# Side-chain replacements in a minibinder for orotidine 5'-phosphate decarboxylase

The target is orotidine 5'-phosphate decarboxylase.

Target sequence: MNYKEKLIVALDYDNLESAKKTIDELKDEVEIFKVGLELFLNSYGKAVDYIHSLEKKVFLDLKFHDIPNTTFAASKFAIEKDVFMFNIHASVGSETMKKVAELTKNKSQLAIAVTVLTSLTDSNLNEMFSTTKTTKEIVSQLADLAYKSGLNGIVCSPLEAKSVKEKYGKNFKTICPGVRPKWAAKNDQKRVMTPYEAIKNNCDYIVVGRPITKSDNPKEAAKLVLDEIKQAII

Starting binder sequence: GKTLEQIMRLLLNAMLGAAKAVSTRAELDAKFDANFAKYESQVSDSPKEKEDFKIYAYAVKKLTTRKLDRKNAGLPDSGDDDDN

All structures and binding changes described here are computed, and none has been checked by experiment.

## Step 1: p.Ser78Thr

What does adding a methyl group to this binder loop do?

Prediction: The replacement is predicted to be neutral relative to the reference, the best design so far and initially the starting binder. Neither side chain keeps a lasting target contact, and Ser78 stays.

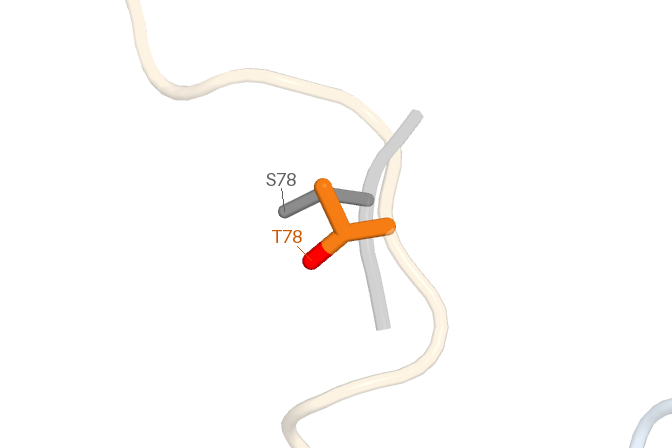
p.Ser78Thr, with the old side chain gray and the new orange; target residues, blue in other close-ups, are too distant to appear. Here and below, any dashes link polar atoms that lie close in one sampled model; the text counts only contacts that most of the models share.

## Step 2: p.Glu40Tyr

How does an aromatic ring fare in binder helix 2?

Prediction: Predicted affinity is about the same, so the reference stands. Neither residue engages the target consistently, which probably explains the indifference.

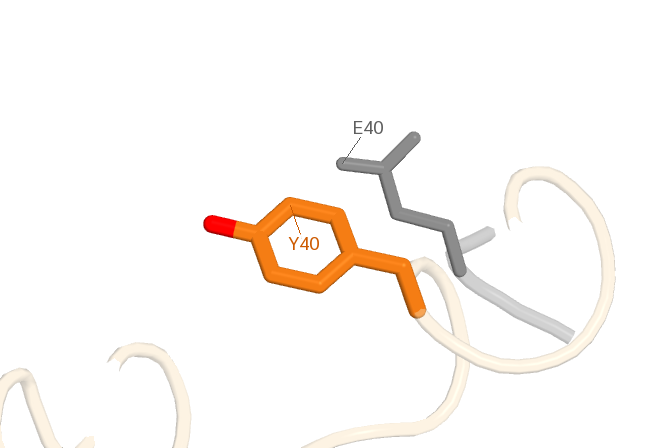
p.Glu40Tyr, with no target residue near enough to draw.

## Step 3: p.Asp52Lys/p.Tyr56Gln

What follows from reversing a charge and removing a ring in helix 3?

Prediction: The pair is predicted to be tolerated, but is not adopted. Binder residue 52 rests against target Phe77 either way. Binder Tyr56 packs against target Leu41 and Tyr44 and hydrogen-bonds to the Leu41 backbone, whereas glutamine only grazes target Phe40 and Leu41. Binder Val60 now meets Leu41, perhaps compensating.

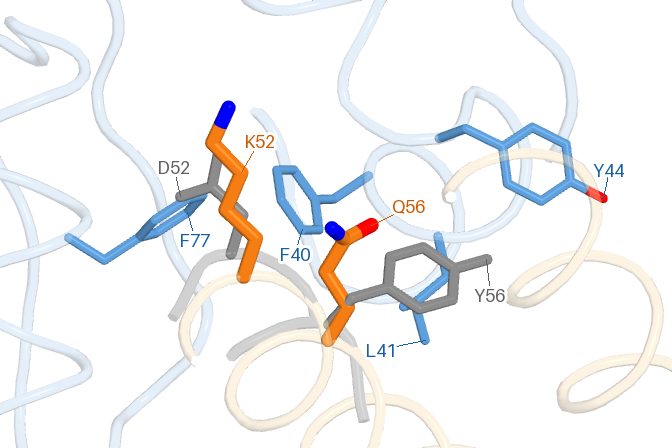
p.Asp52Lys/p.Tyr56Gln beside target Phe40, Leu41, Tyr44 and Phe77.

## Step 4: p.Leu12Val

What does a shorter hydrophobic side chain do in helix 1?

Prediction: The modelled interaction gets stronger, making this the reference. Leucine brushes target Leu41, Asn42 and Tyr44, and valine only Asn42. Binder Val60 takes over from Tyr56 against target Leu41, and binder Asp80 gains a backbone hydrogen bond with target Asp12. Valine's own contacts do not explain the gain.

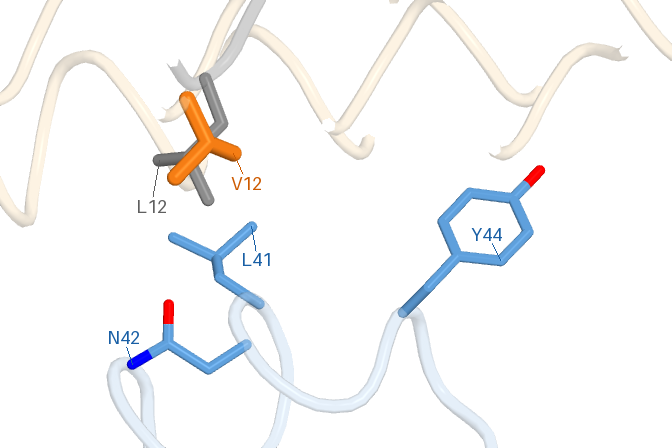
p.Leu12Val near target Leu41, Asn42 and Tyr44.

## Step 5: p.Arg9Met/p.Ser78Thr

What happens when helix 1 loses a charge and the loop takes threonine?

Prediction: The design is predicted to bind more tightly, and both replacements carry forward. Binder Arg9 skims target Tyr44, while methionine also skims Leu41 and Asn42. Binder Thr78 makes a new, faint contact with target Arg210. Methionine may suit its largely hydrophobic surroundings, but threonine was tested alone only in an earlier background, so credit remains uncertain.

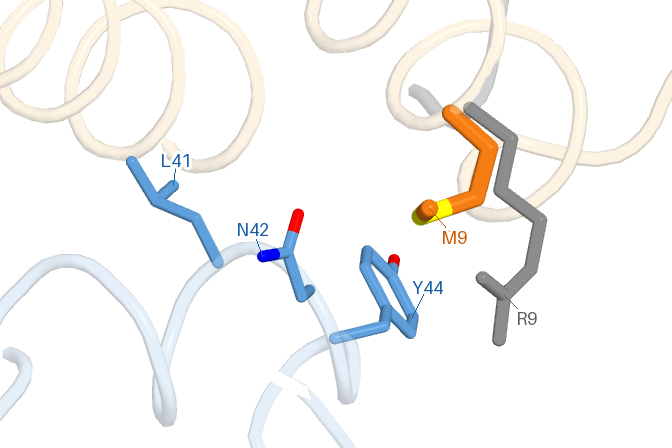
p.Arg9Met with target Leu41, Asn42 and Tyr44.

## Step 6: p.Val60Ala/p.Leu63Gln

How does helix 3 respond to one smaller and one more polar residue?

Prediction: Predicted affinity decreases sharply, and the reference is retained. Binder Val60 packs against target Leu41, which alanine hardly reaches. At binder position 63, glutamine keeps leucine's contacts with target Leu37 and Leu41 but loses Glu38. Poorer hydrophobic cover of these leucines is a plausible cause, though neither replacement is isolated.

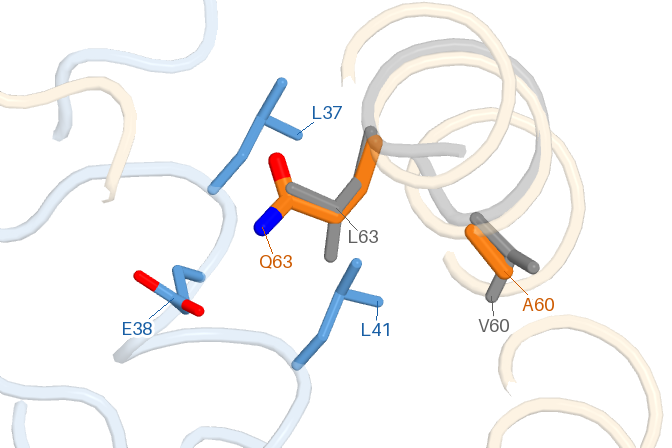
p.Val60Ala/p.Leu63Gln facing target Leu37, Glu38 and Leu41.

## Step 7: p.Tyr56Phe

What is the effect of removing this hydroxyl group?

Prediction: The replacement is predicted to be severely damaging, so tyrosine stays. In the reference, it lies against target Phe40, Tyr44 and Phe77, while phenylalanine lies against Leu41 and Tyr44. Altered ring placement may be responsible. However, glutamine was tolerated in step 3, in another background and with a second replacement, so tyrosine is not always required.

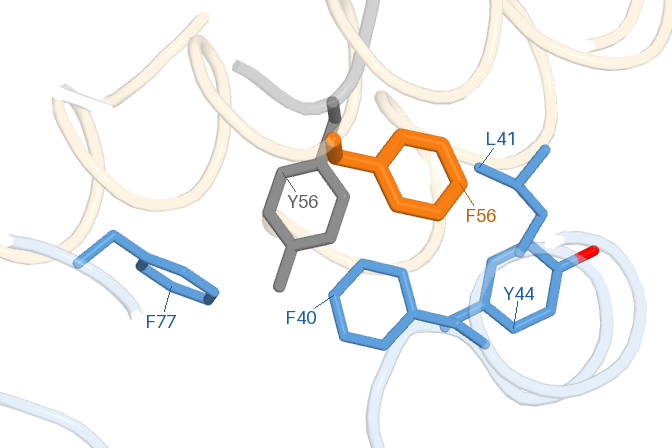
p.Tyr56Phe among target Phe40, Leu41, Tyr44 and Phe77.

## Step 8: p.Val12Leu

What happens when leucine returns to position 12?

Prediction: The reversal is predicted to be advantageous and becomes the reference. Valine only brushes target Leu41 and Asn42, whereas leucine now packs against both. Binder Arg66 also gains a salt bridge to target Glu38. Since step 4 favored valine, the preference appears to depend on context, possibly on nearby binder Met9.

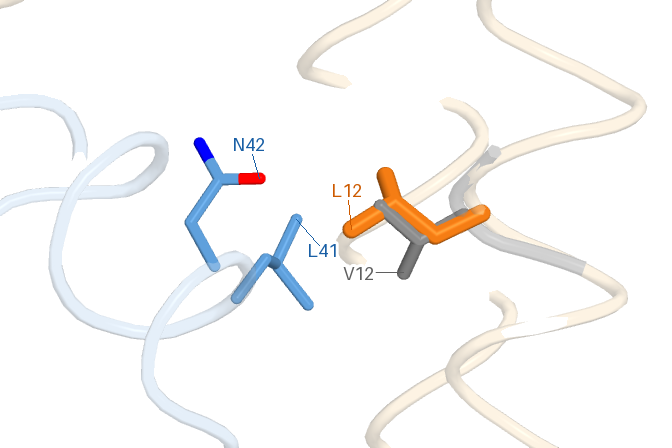
p.Val12Leu next to target Leu41 and Asn42.

## Step 9: p.Ala59Leu

How does a larger aliphatic residue fare in the middle of helix 3?

Prediction: Predicted affinity increases, and Leu59 joins the reference. Alanine packs only against target Leu41, while leucine also reaches Leu37, Phe40, Leu62 and Phe64. Filling this hydrophobic patch probably outweighs losing the binder's Arg66 salt bridge and its Lys62 hydrogen bond to the target's Leu62 backbone.

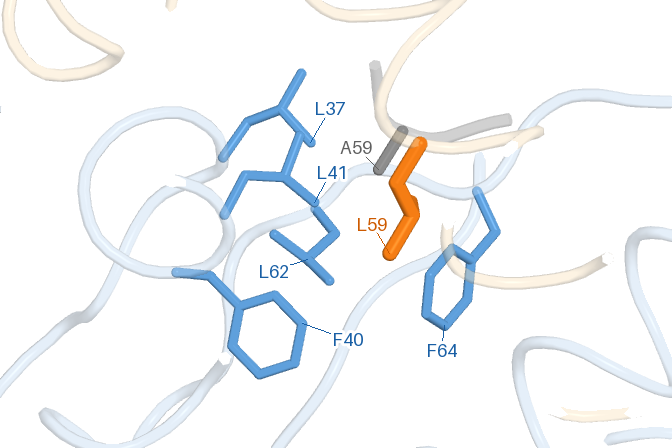
p.Ala59Leu with target Leu37, Phe40, Leu41, Leu62 and Phe64.

## Step 10: p.Glu5Asp

What does shortening an acidic side chain in helix 1 do?

Prediction: This variant is predicted to bind more weakly and is set aside. Both acids form a salt bridge with target Lys46, but only glutamate also lies against target Tyr44, suggesting that its extra methylene supplies useful packing. Binder Tyr56 also loses contact with target Phe77.

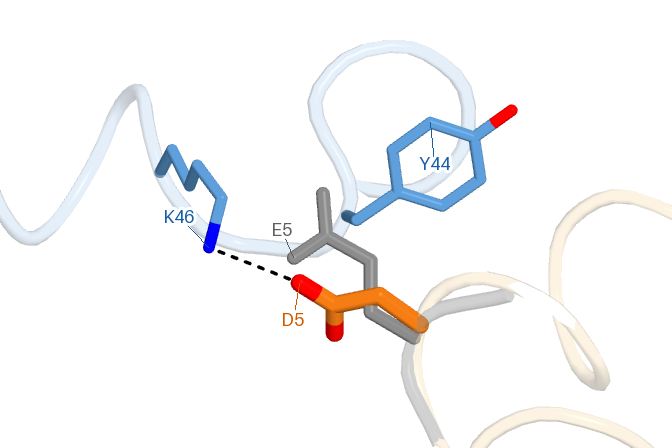
p.Glu5Asp beside target Tyr44 and Lys46.

## Step 11: p.Arg66Lys

What comes of exchanging one basic residue for another in helix 3?

Prediction: The modelled interaction holds steady, and arginine stays. In the reference it only grazes target Leu37 and Glu38, so lysine's lack of a lasting contact probably costs little.

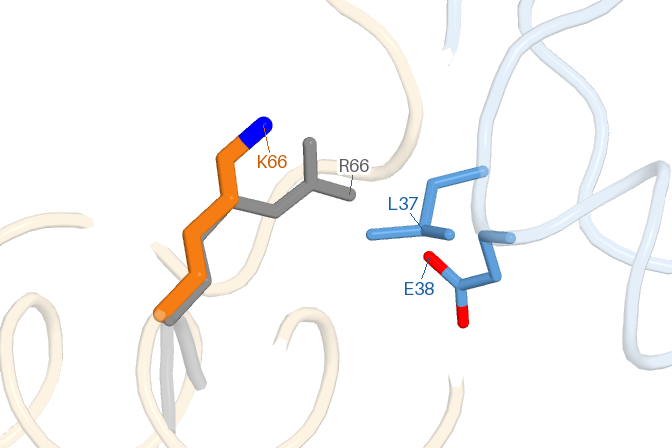
p.Arg66Lys near target Leu37 and Glu38.

## Step 12: p.Asp81Ser

How does removing a negative charge from the loop affect the design?

Prediction: The change is predicted to be neutral and is not kept. Serine preserves aspartate's packing against target Asp12 without the like-charge pairing, and binder Asp83 gains a salt bridge to target Lys63. These contacts do not explain why no benefit follows.

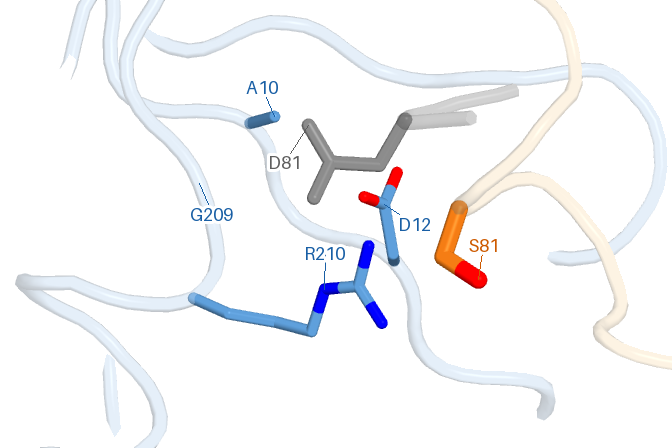
p.Asp81Ser with target Ala10, Asp12, Gly209 and Arg210.

## Step 13: p.Gly79Asp

And what about adding a negative charge to that loop?

Prediction: Aspartate is predicted to be tolerated, leaving the reference unchanged. Glycine skims target Asp12, while aspartate sits near the likewise negative target Glu38. A mobile loop might accommodate such repulsion.

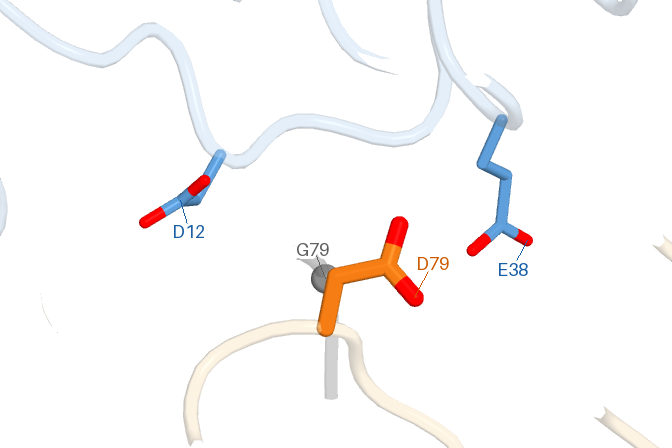
p.Gly79Asp near target Asp12 and Glu38.

## Step 14: p.Val60Phe/p.Leu63Phe

What do two aromatic rings do in helix 3?

Prediction: The pair is predicted to be strongly deleterious and is discarded. The rings keep their predecessors' target partners: Leu41 for position 60, and Leu37, Glu38 and Leu41 for position 63. However, binder Leu12 loses its packing against target Leu41 and Asn42, as does binder Glu5 against target Tyr44. The combined bulk may displace helix 1.

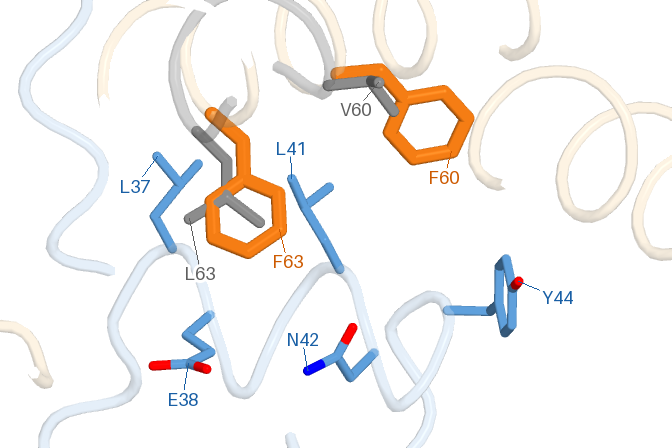
p.Val60Phe/p.Leu63Phe with target Leu37, Glu38, Leu41, Asn42 and Tyr44.

## Step 15: p.Asp80Tyr/p.Asp83Ile

What if two loop acids become larger and uncharged?

Prediction: Predicted affinity is essentially unchanged, and neither replacement is kept. Binder Asp80 rests on target Gly36, whereas tyrosine contacts target Asp12, Tyr13, Asp14 and Glu38, with a backbone hydrogen bond to Asp12. Binder residue 83 brushes target Lys63 either way. Extra contact here apparently adds little.

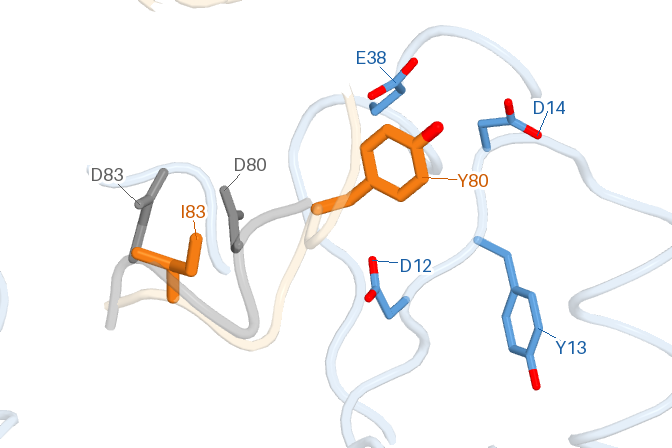
p.Asp80Tyr/p.Asp83Ile, with the old binder overlaid on the new pose, beside target Asp12, Tyr13, Asp14 and Glu38.

## Step 16: p.Leu4Gln

How does a polar residue fare near the start of helix 1?

Prediction: Glutamine is predicted to be neutral, so leucine remains. Both make only glancing contact with target Tyr44, which suggests a peripheral position.

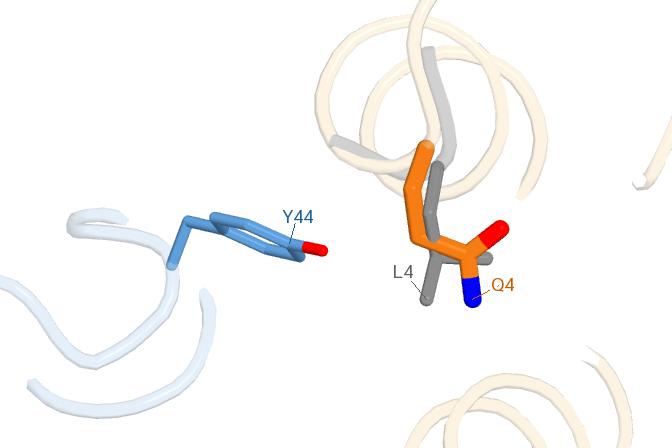
p.Leu4Gln beside target Tyr44.

## Step 17: p.Glu5Leu/p.Arg66His

What results from replacing charged residues in helices 1 and 3?

Prediction: The modelled interaction gets much weaker, and the reference stands. Binder Leu5 keeps glutamate's packing against target Tyr44 but cannot form the salt bridge to Lys46. Binder His66 lacks arginine's faint contacts, and binder Tyr56 slips off target Phe40 and Phe77. Together with step 10, this suggests that position 5 needs both charge and reach, although histidine may share the blame.

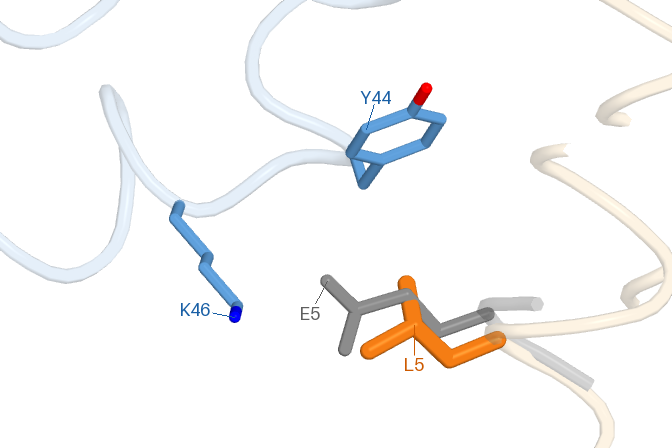
p.Glu5Leu with target Tyr44 and Lys46.

## The overall best design

The reference from step 9 is the best design. It carries p.Arg9Met/p.Ala59Leu/p.Ser78Thr, with Leu12 restored, and is predicted to bind far more tightly than the starting binder, through a confidently modelled interface.

Final binder sequence: GKTLEQIMMLLLNAMLGAAKAVSTRAELDAKFDANFAKYESQVSDSPKEKEDFKIYAYLVKKLTTRKLDRKNAGLPDTGDDDDN

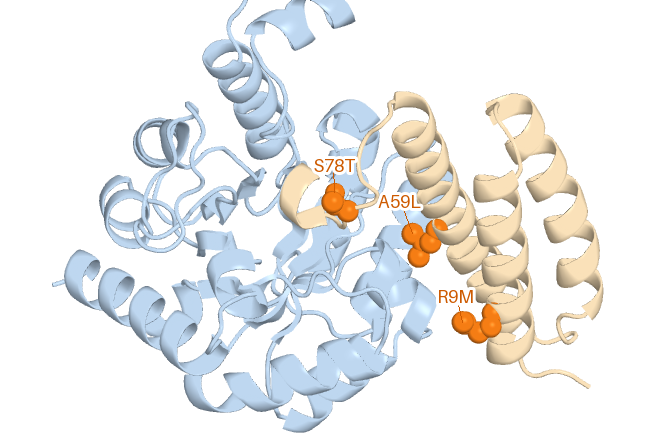
The final complex, with the target pale blue, the binder pale orange and side chains that differ from the start as orange spheres.

## What this target wants from a binder

The predictions favor well-fitted hydrophobic cover of target Leu37, Phe40, Leu41, Leu62 and Phe64. Binder helix 3 supplies it, with leucine preferred over alanine at 59 and the aliphatic Val60 and Leu63 alongside. Binder Tyr56 extends the cover to target Tyr44 and Phe77. Binder Ile55, Tyr58 and Lys62 also make contacts, but were never varied.

On helix 1, the predictions favor glutamate at 5, which reaches both target Tyr44 and Lys46, and leucine at 12 once binder Met9 and Thr78 are present.

They argue against phenylalanine at 56, aspartate at 5, and leucine at 5 combined with histidine at 66. At 60 and 63, they disfavor both the smaller, more polar pair and the bulky aromatic pair. Changes confined to the binder's terminal loop offer little predicted benefit, even when they add contacts.